Biochemist: The target is a PhoU domain-containing protein from Aquificaceae, and the site is a largely helical surface mixing hydrophobic and charged residues.

Target sequence: MKKSEMLTAILVQDRLIRLNLSLLEGLLSEIKADIEESKILADACLDGKEMETYEKAMLVIEGNLLLKISEMLEHVYDLYEIFNFDITFLASVPEEIEREIERLDALNSINTKLELILSVIDELLLFEGESEKLKAILTPFRVYREVIEHSISFNKKVWDLVFQSS

Starting minibinder, 87 residues: MKEEVKEYIEDMRKLFRLAFKALRLYLKVFRLIYIDGKDEDAIIEIKEELEDIKKDVKYLDVDDEDLKDFKEYIEDLVEEFIDYLEN

Folding the sequences together gives this model.
């Protein structure tokens, strides 16, 4: 593989990481708004009027929420696959190409964005309260939390071993 | 060191793929039960896929102690999803 082709692949992967992080941040914001709306509808339902209308509205919100959680799953998975490719690939790149990697300072800041996403997930998990249905809907966020924590730890370990050589 | 890093990356990757596969199945089942309406044949099929994932995770041998903890987390998660389907 030519050095120019390797640099192009790294730059393409960096752009994909930035895209997935941006989409993930947008989805988390929308998910938070949907959960807030779900709580408002649940509180309004305490008056017990218009049960059919309430049930339809809750199904629409729950369907939209599940769709966004499914989209988030695919972006987290894609982000993870890109991280593993980048770290493995960068570990095999010749030293002179490593200087181009500093333009990928977004890789150094990726863990910062993952930590922000982790913080939002922790806030969302507090919304579960005692609702068994919300707990079931938000279960994927517990898994995302574990995966993101391991990804952050993974990136730090590999980065230290590869780029901060003793 | 280079071989040790490669093994860690490969084991982590295998565990993540199994976890994501289980999550995709969980979301599919949640939608069937709570949104679209139950399809008993589809739920049985998904439960069988989760049992296959449980087996794959159980027989995945990892050396790193932190990854062993993550493996146990995934095993418990898949079993929880299977138990959820039985209710």
């Amino acid at each position: 593989m030519k050095k120019s082709e390797m640099l192009t692949a790294i730059l393409v992967q960096d752009r994909l990481i930035r895209l997935n992080l941006s989409l993930l941040e947008g989805l988390l914001s929308e998910i938070k708004a949907d959960i807030e709306e779900s709580k408002i509808l649940a509180d309004a339902c305490l008056d017990g009027k218009e049960m059919e209308t309430y049930e339809k509205a809750m199904l629409v919100i729950e369907g939209n929420l599940l769709l966004k959680i499914s989209e988030m799953l695919e972006h987290v998975y894609d982000l993870y696959e890109i991280f593993n490719f980048d770290i493995t690939f960068l570990a095999s790149v010749p030293e002179e190409i490593e200087r181009e990697i500093e333009r990928l300072d977004a890789l150094n800041s990726i863990n910062t964005k993952l930590e922000l996403i982790l913080s939002v997930i922790d806030e969302l998990l507090l919304f579960e309260g005692e609702s068994e249905k919300l707990k079931a809907i938000l279960t994927p966020f517990r898994v995302y939390r574990e995966v993101i924590e391991h990804s952050i730890s993974f990136n730090k370990k590999v980065w230290d071993l590869v780029f901060q050589s003793s | 060191m280079k071989e040790e890093v490669k093994e860690y990356i490969e084991d982590m990757r295998k565990l993540f793929r199994l976890a994501f596969k289980a999550l995709r199945l969980y979301l599919k089942v949640f939608r069937l039960i709570y949104i679209d309406g139950k399809d008993e044949d589809a739920i049985i099929e998904i439960k069988e896929e989760l049992e296959d994932i449980k087996k794959d995770v159980k027989y995945l041998d990892v050396d790193d102690e932190d990854l062993k903890d993550f493996k146990e987390y995934i095993e418990d998660l898949v079993e929880e999803f299977i138990d959820y389907l039985e209710n």

Structural biologist: All structures and binding outcomes here are computed, not measured.

Biochemist: The first step changes the binder's arginine 13 to lysine, phenylalanine 16 to leucine and phenylalanine 70 to glutamate. What happens?

Structural biologist: Predicted binding is weaker, so the start remains the running best. In the binder's first helix, Lys13 loses arginine's salt bridge to target Glu81, while Leu16 keeps target Tyr80 but loses Val147 and His150. In the third helix, Glu70 still meets target His150 and adds a hydrogen bond. No single replacement can be blamed.

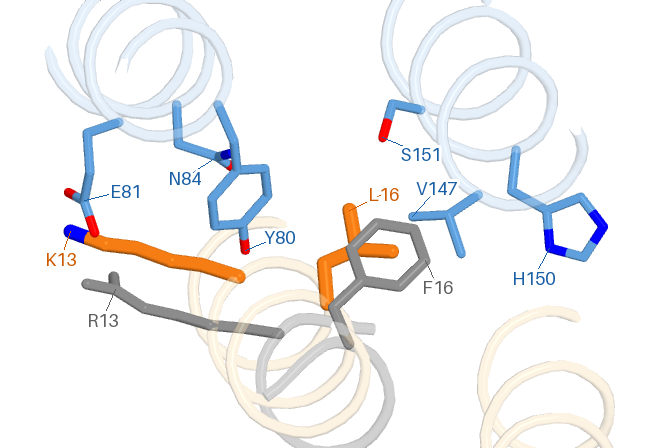
Arginine 13 to lysine and phenylalanine 16 to leucine, with old side chains gray, new ones orange and target residues, including Tyr80 and Glu81, blue. Here and below, any dashes link polar atoms that lie close in one sampled model; a bond that most other predictions lack is treated as absent in the text.

Biochemist: What about arginine 24 to lysine?

Structural biologist: That is predicted to be neutral, and neutral steps are not carried forward. Either side chain forms a salt bridge from the first helix to target Glu74.

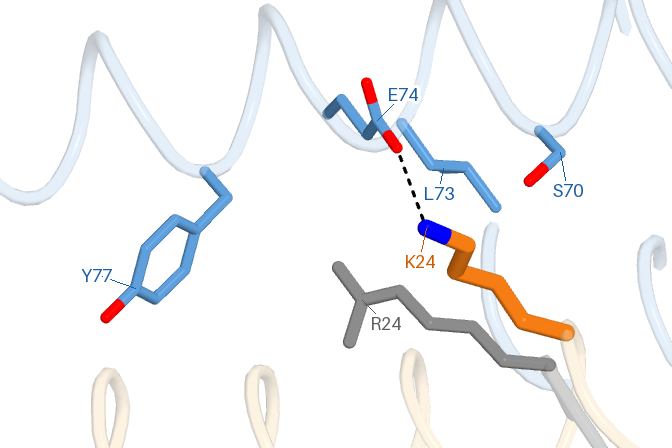
Arginine 24 to lysine, with target Glu74 and Tyr77.

Biochemist: And methionine 1 to serine?

Structural biologist: Predicted binding hardly changes. In the binder's opening loop, methionine has no lasting partner and serine only grazes target Ser165, so little seems to be at stake.

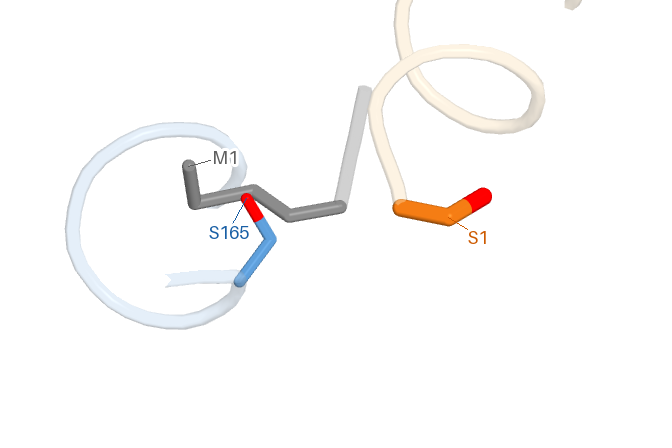
Methionine 1 to serine, with target Ser165 and the old binder overlaid on the new pose.

Biochemist: How does phenylalanine 70 to threonine fare?

Structural biologist: It is expected to hurt, and is dropped. The binder's ring rests against target His150, and a small polar side chain may be unable to supply that surface. The pose with threonine is too uncertain to confirm this.

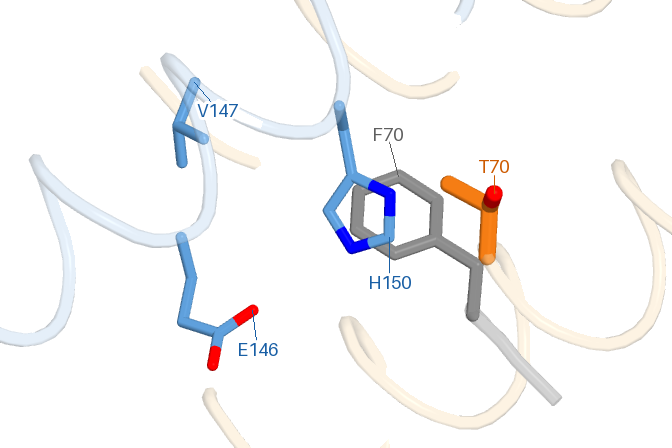
Phenylalanine 70 to threonine, with target Glu146, Val147 and His150.

Biochemist: Next come arginine 17 to alanine, aspartate 66 to alanine and leucine 77 to methionine.

Structural biologist: Together they are predicted to be neutral. On the first helix, Ala17 gives up contact with target Tyr77 and a salt bridge to Glu81. On the third, Ala66 brushes target Phe154, and Met77 sits against target Val143 as leucine does. The lost contacts may be dispensable, or offset by the other replacements.

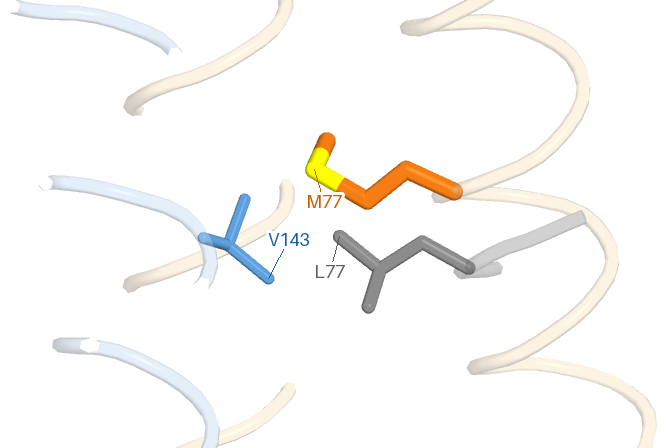
Leucine 77 to methionine, with target Val143.

Biochemist: What does lysine 2 to isoleucine do?

Structural biologist: Expected affinity stays about level. Lysine in this loop only skims target Ala91, and isoleucine finds no consistent partner, so its hydrophobic surface apparently goes unused.

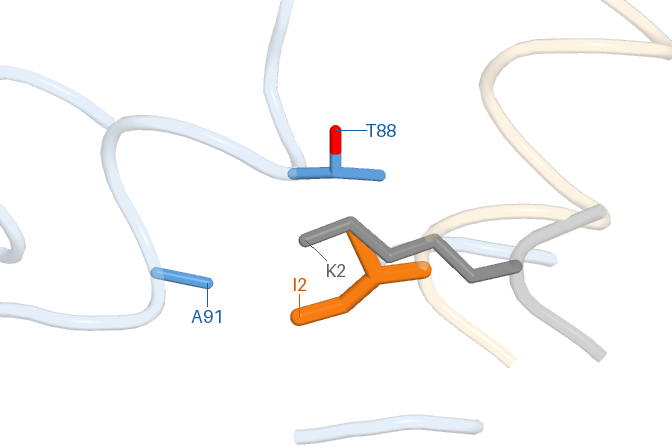
Lysine 2 to isoleucine, with target Thr88 and Ala91.

Biochemist: And arginine 24 to methionine?

Structural biologist: The modelled interface is about as good as before. The binder trades its salt bridge with target Glu74 for packing against Leu66. With both lysine and methionine tolerated, positive charge looks optional here.

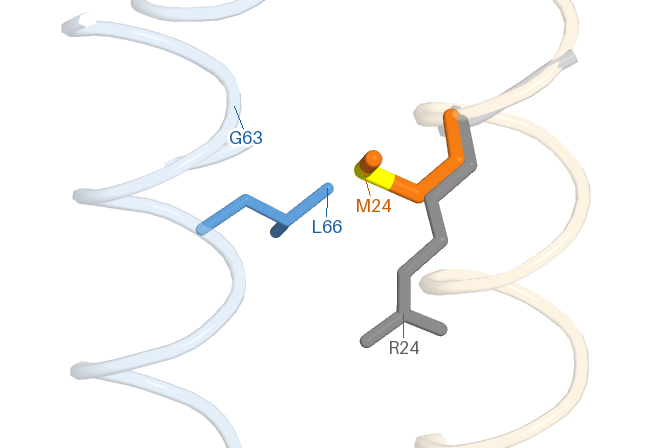
Arginine 24 to methionine, with target Gly63 and Leu66 and the old binder overlaid on the new pose.

Biochemist: What follows from leucine 23 to glycine?

Structural biologist: Predicted binding is much the same. This first-helix leucine lies against target Leu73, Val143 and Tyr144, whereas glycine scarcely reaches the surface. New contacts may compensate, including a hydrogen bond from the backbone of binder Ala19 to target Tyr144.

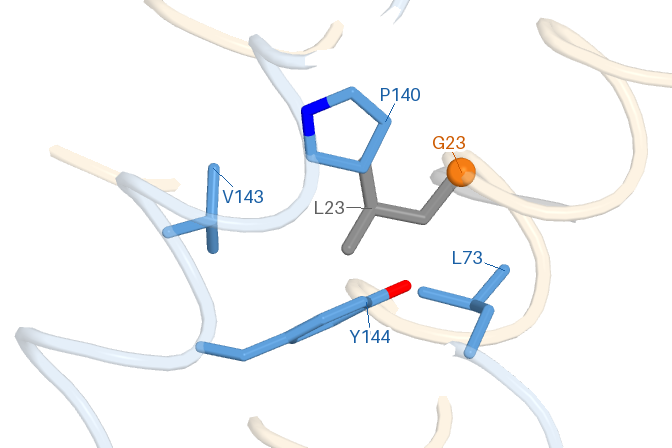
Leucine 23 to glycine, with target Leu73, Pro140, Val143 and Tyr144.

Biochemist: How about leucine 77 to valine?

Structural biologist: It is expected to enhance affinity, and this design becomes the running best. Both side chains contact target Val143, so the contacts alone don't explain the gain. The shorter hydrophobic side chain may fit more comfortably than leucine or methionine.

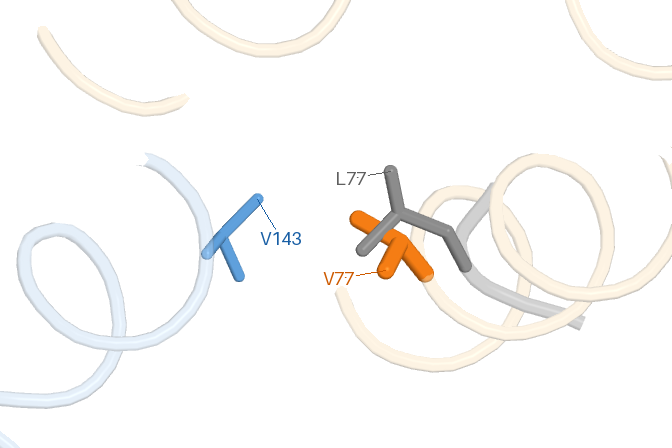
Leucine 77 to valine, with target Val143.

Biochemist: With Val77 in the binder, what does isoleucine 9 to asparagine do?

Structural biologist: The modelled interface deteriorates, so isoleucine stays. From the first helix it touches target Asn84 and Val158, while asparagine instead meets Ile87 and hydrogen-bonds to Thr88. Binder Tyr8 also loses target Leu161. Reduced hydrophobic packing at this end may outweigh contacts gained further along the helix.

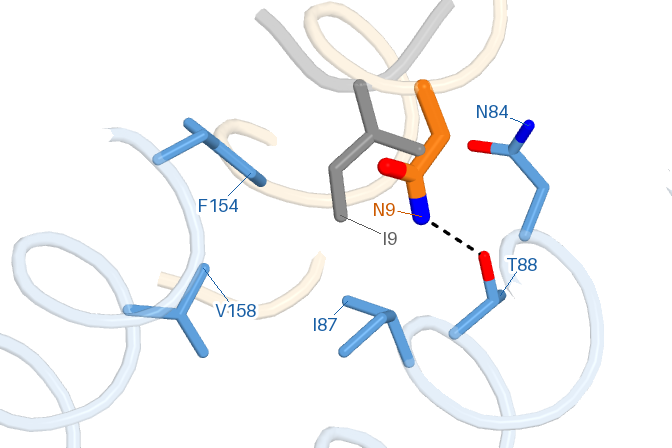
Isoleucine 9 to asparagine, with target Asn84, Ile87, Thr88 and Val158.

Biochemist: And phenylalanine 16 to aspartate?

Structural biologist: It is predicted to be neutral. In the running best, the ring lies among target Tyr77, Val147, Ser151 and Phe154. Aspartate meets only target Tyr80, and binder Arg13 loses its salt bridge to target Glu81. The contacts don't show why such losses are tolerated.

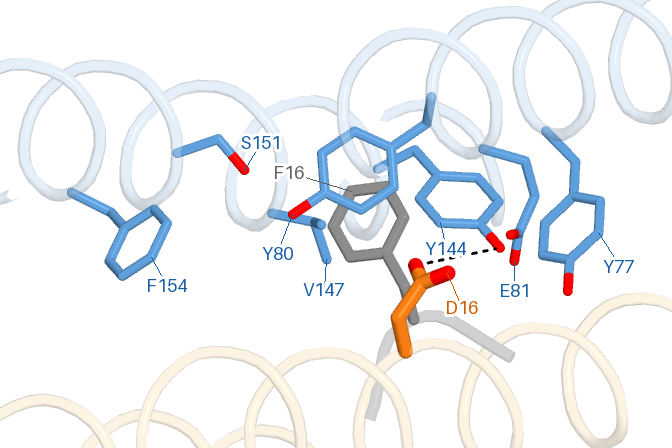
Phenylalanine 16 to aspartate, with target Tyr77, Tyr80, Val147 and Phe154.

Biochemist: What about arginine 13 to histidine?

Structural biologist: That is predicted to be deleterious, and arginine is retained. Histidine hydrogen-bonds to target Asn84 but, being shorter and mostly uncharged, forms no salt bridge with Glu81. This may contribute, although the same bridge disappears without penalty in the previous step. Binder Tyr8 and Leu27 also lose their packing against target Leu161 and Leu66, respectively.

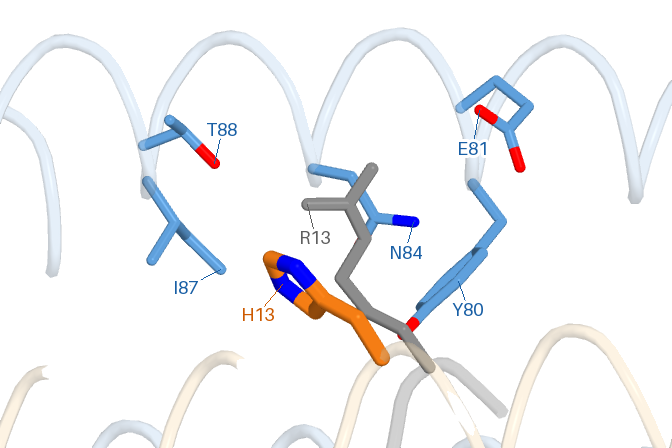
Arginine 13 to histidine, with target Glu81 and Asn84.

Biochemist: Next come tyrosine 8 to leucine, phenylalanine 20 to glutamine and aspartate 66 to glutamine.

Structural biologist: Predicted binding is stronger, and all three join Val77 in the running best. On the first helix, Leu8 settles against target Phe154, where tyrosine contacts Lys157, Val158 and Leu161. Binder Gln20 exchanges packing against target Leu73 and Tyr77 for a hydrogen bond to Glu74, a natural partner for an amide. Binder Gln66 gives up aspartate's salt bridge to target Lys157. The individual contributions cannot be separated.

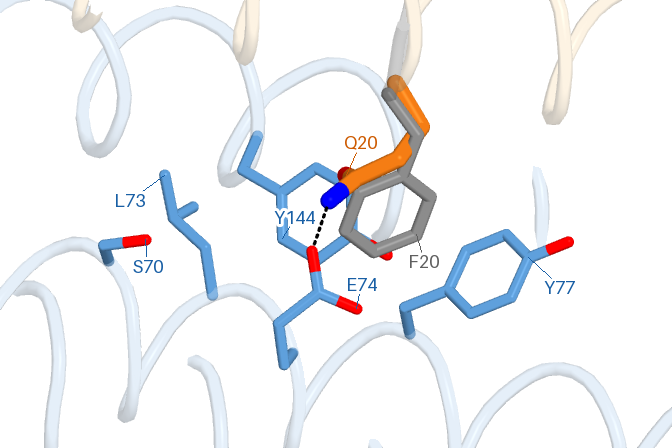
Phenylalanine 20 to glutamine, with target Leu73, Glu74 and Tyr77.

Biochemist: What of isoleucine 9 to leucine, glutamine 20 to phenylalanine and tyrosine 26 to glutamine?

Structural biologist: The combination is expected to reduce affinity, and is set aside. Binder Leu9 keeps target Ile87 but swaps Phe154 for Val158. Binder Phe20 meets target Tyr77 and Tyr144, losing the hydrogen bond to Glu74. Further along that helix, Gln26 keeps target Pro140 but loses Thr139 and a hydrogen bond to the backbone of Ala136. Either lost bond could matter, but neither is tested alone.

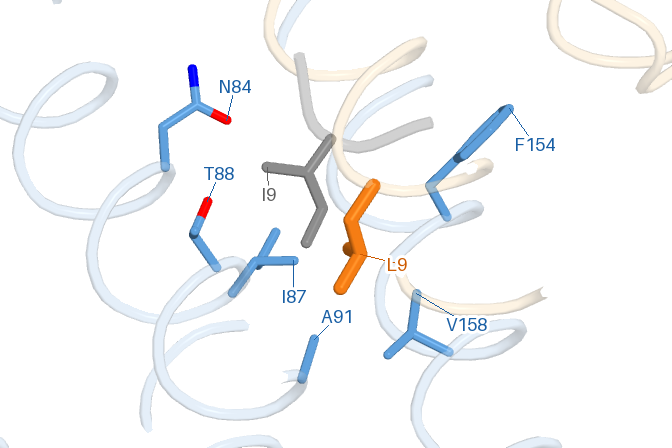
Isoleucine 9 to leucine, with target Ile87, Phe154 and Val158.

Biochemist: And isoleucine 9 to glutamine?

Structural biologist: Expected affinity is essentially unchanged. Isoleucine rests on target Ile87 and Phe154, while glutamine only brushes Asn84 and Phe154. The asparagine result therefore doesn't imply that this position must always be hydrophobic.

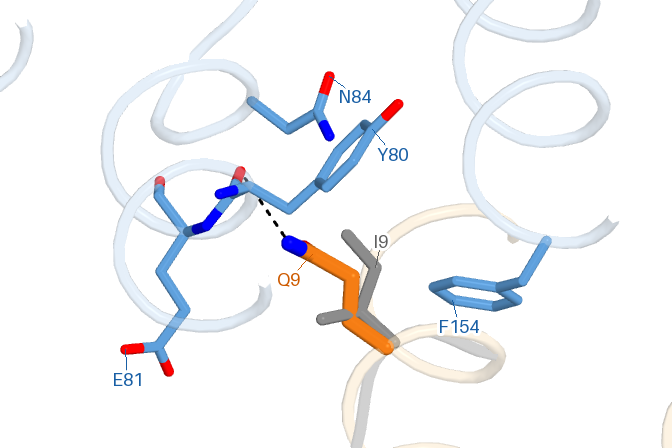
Isoleucine 9 to glutamine, with target Asn84 and Phe154 and the old binder overlaid on the new pose.

Biochemist: How does tyrosine 34 to glutamate fare?

Structural biologist: The modelled interface improves greatly, giving a new running best. Near the end of the first helix, tyrosine leans on target Lys133, whereas glutamate makes only glancing contact with Lys133 and Glu55. Its negative charge might suit the lysine, but no salt bridge appears. Elsewhere, binder Ile9 gains target Tyr77, binder Phe16 exchanges target Val147 for Glu74, and binder Gln20 gains target Leu66. This suggests that the helix shifts along the site, which may matter more than glutamate's own contacts.

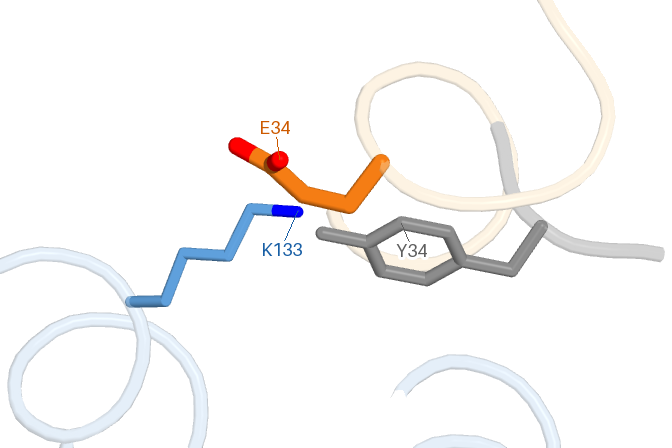
Tyrosine 34 to glutamate, with target Lys133 and the old binder overlaid on the new pose.

Biochemist: Which design is best overall?

Structural biologist: The one carrying Leu8, Gln20, Glu34, Gln66 and Val77. Its predicted binding is far stronger than the start's, and its interface is modelled with confidence.

Its sequence: MKEEVKELIEDMRKLFRLAQKALRLYLKVFRLIEIDGKDEDAIIEIKEELEDIKKDVKYLDVDDEQLKDFKEYIEDVVEEFIDYLEN

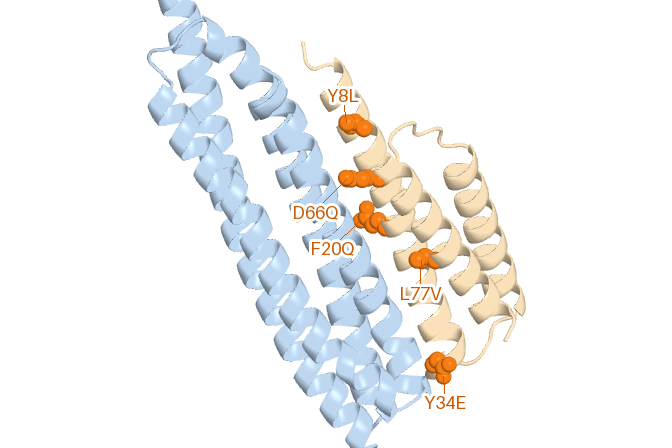
The whole final complex, with the target pale blue, the binder pale orange and side chains that differ from the start as orange spheres.

Biochemist: So what does this target want from a binder?

Structural biologist: The predictions favor a long helix with hydrophobic patches on either side of a more polar middle. At one end, binder Leu8, Ile9 and Met12 gather around target Phe154. Toward the other, binder Leu23, Tyr26, Leu27 and Phe30 cover the surface around target Leu59, Ala136 and Pro140. In between, a long, positive side chain is favored at binder position 13, where arginine pairs with target Glu74, Asp78 and Glu81. Binder Gln20, favored as a set with Leu8 and Gln66, offers an amide that now hydrogen-bonds to target Ser70.

On the third helix, the predictions favor an aromatic ring at position 70 against target His150 and a compact valine at 77 against target Val143. Glutamate at binder position 34 brings the largest predicted gain despite hardly touching the target, while positions 16, 23 and 24 tolerate drastic replacements in the designs where they are tried.

In the binder, the predictions argue against asparagine at 9, histidine at 13 and threonine at 70. They also disfavor Lys13, Leu16 and Glu70 in combination, and likewise Leu9, Phe20 and Gln26.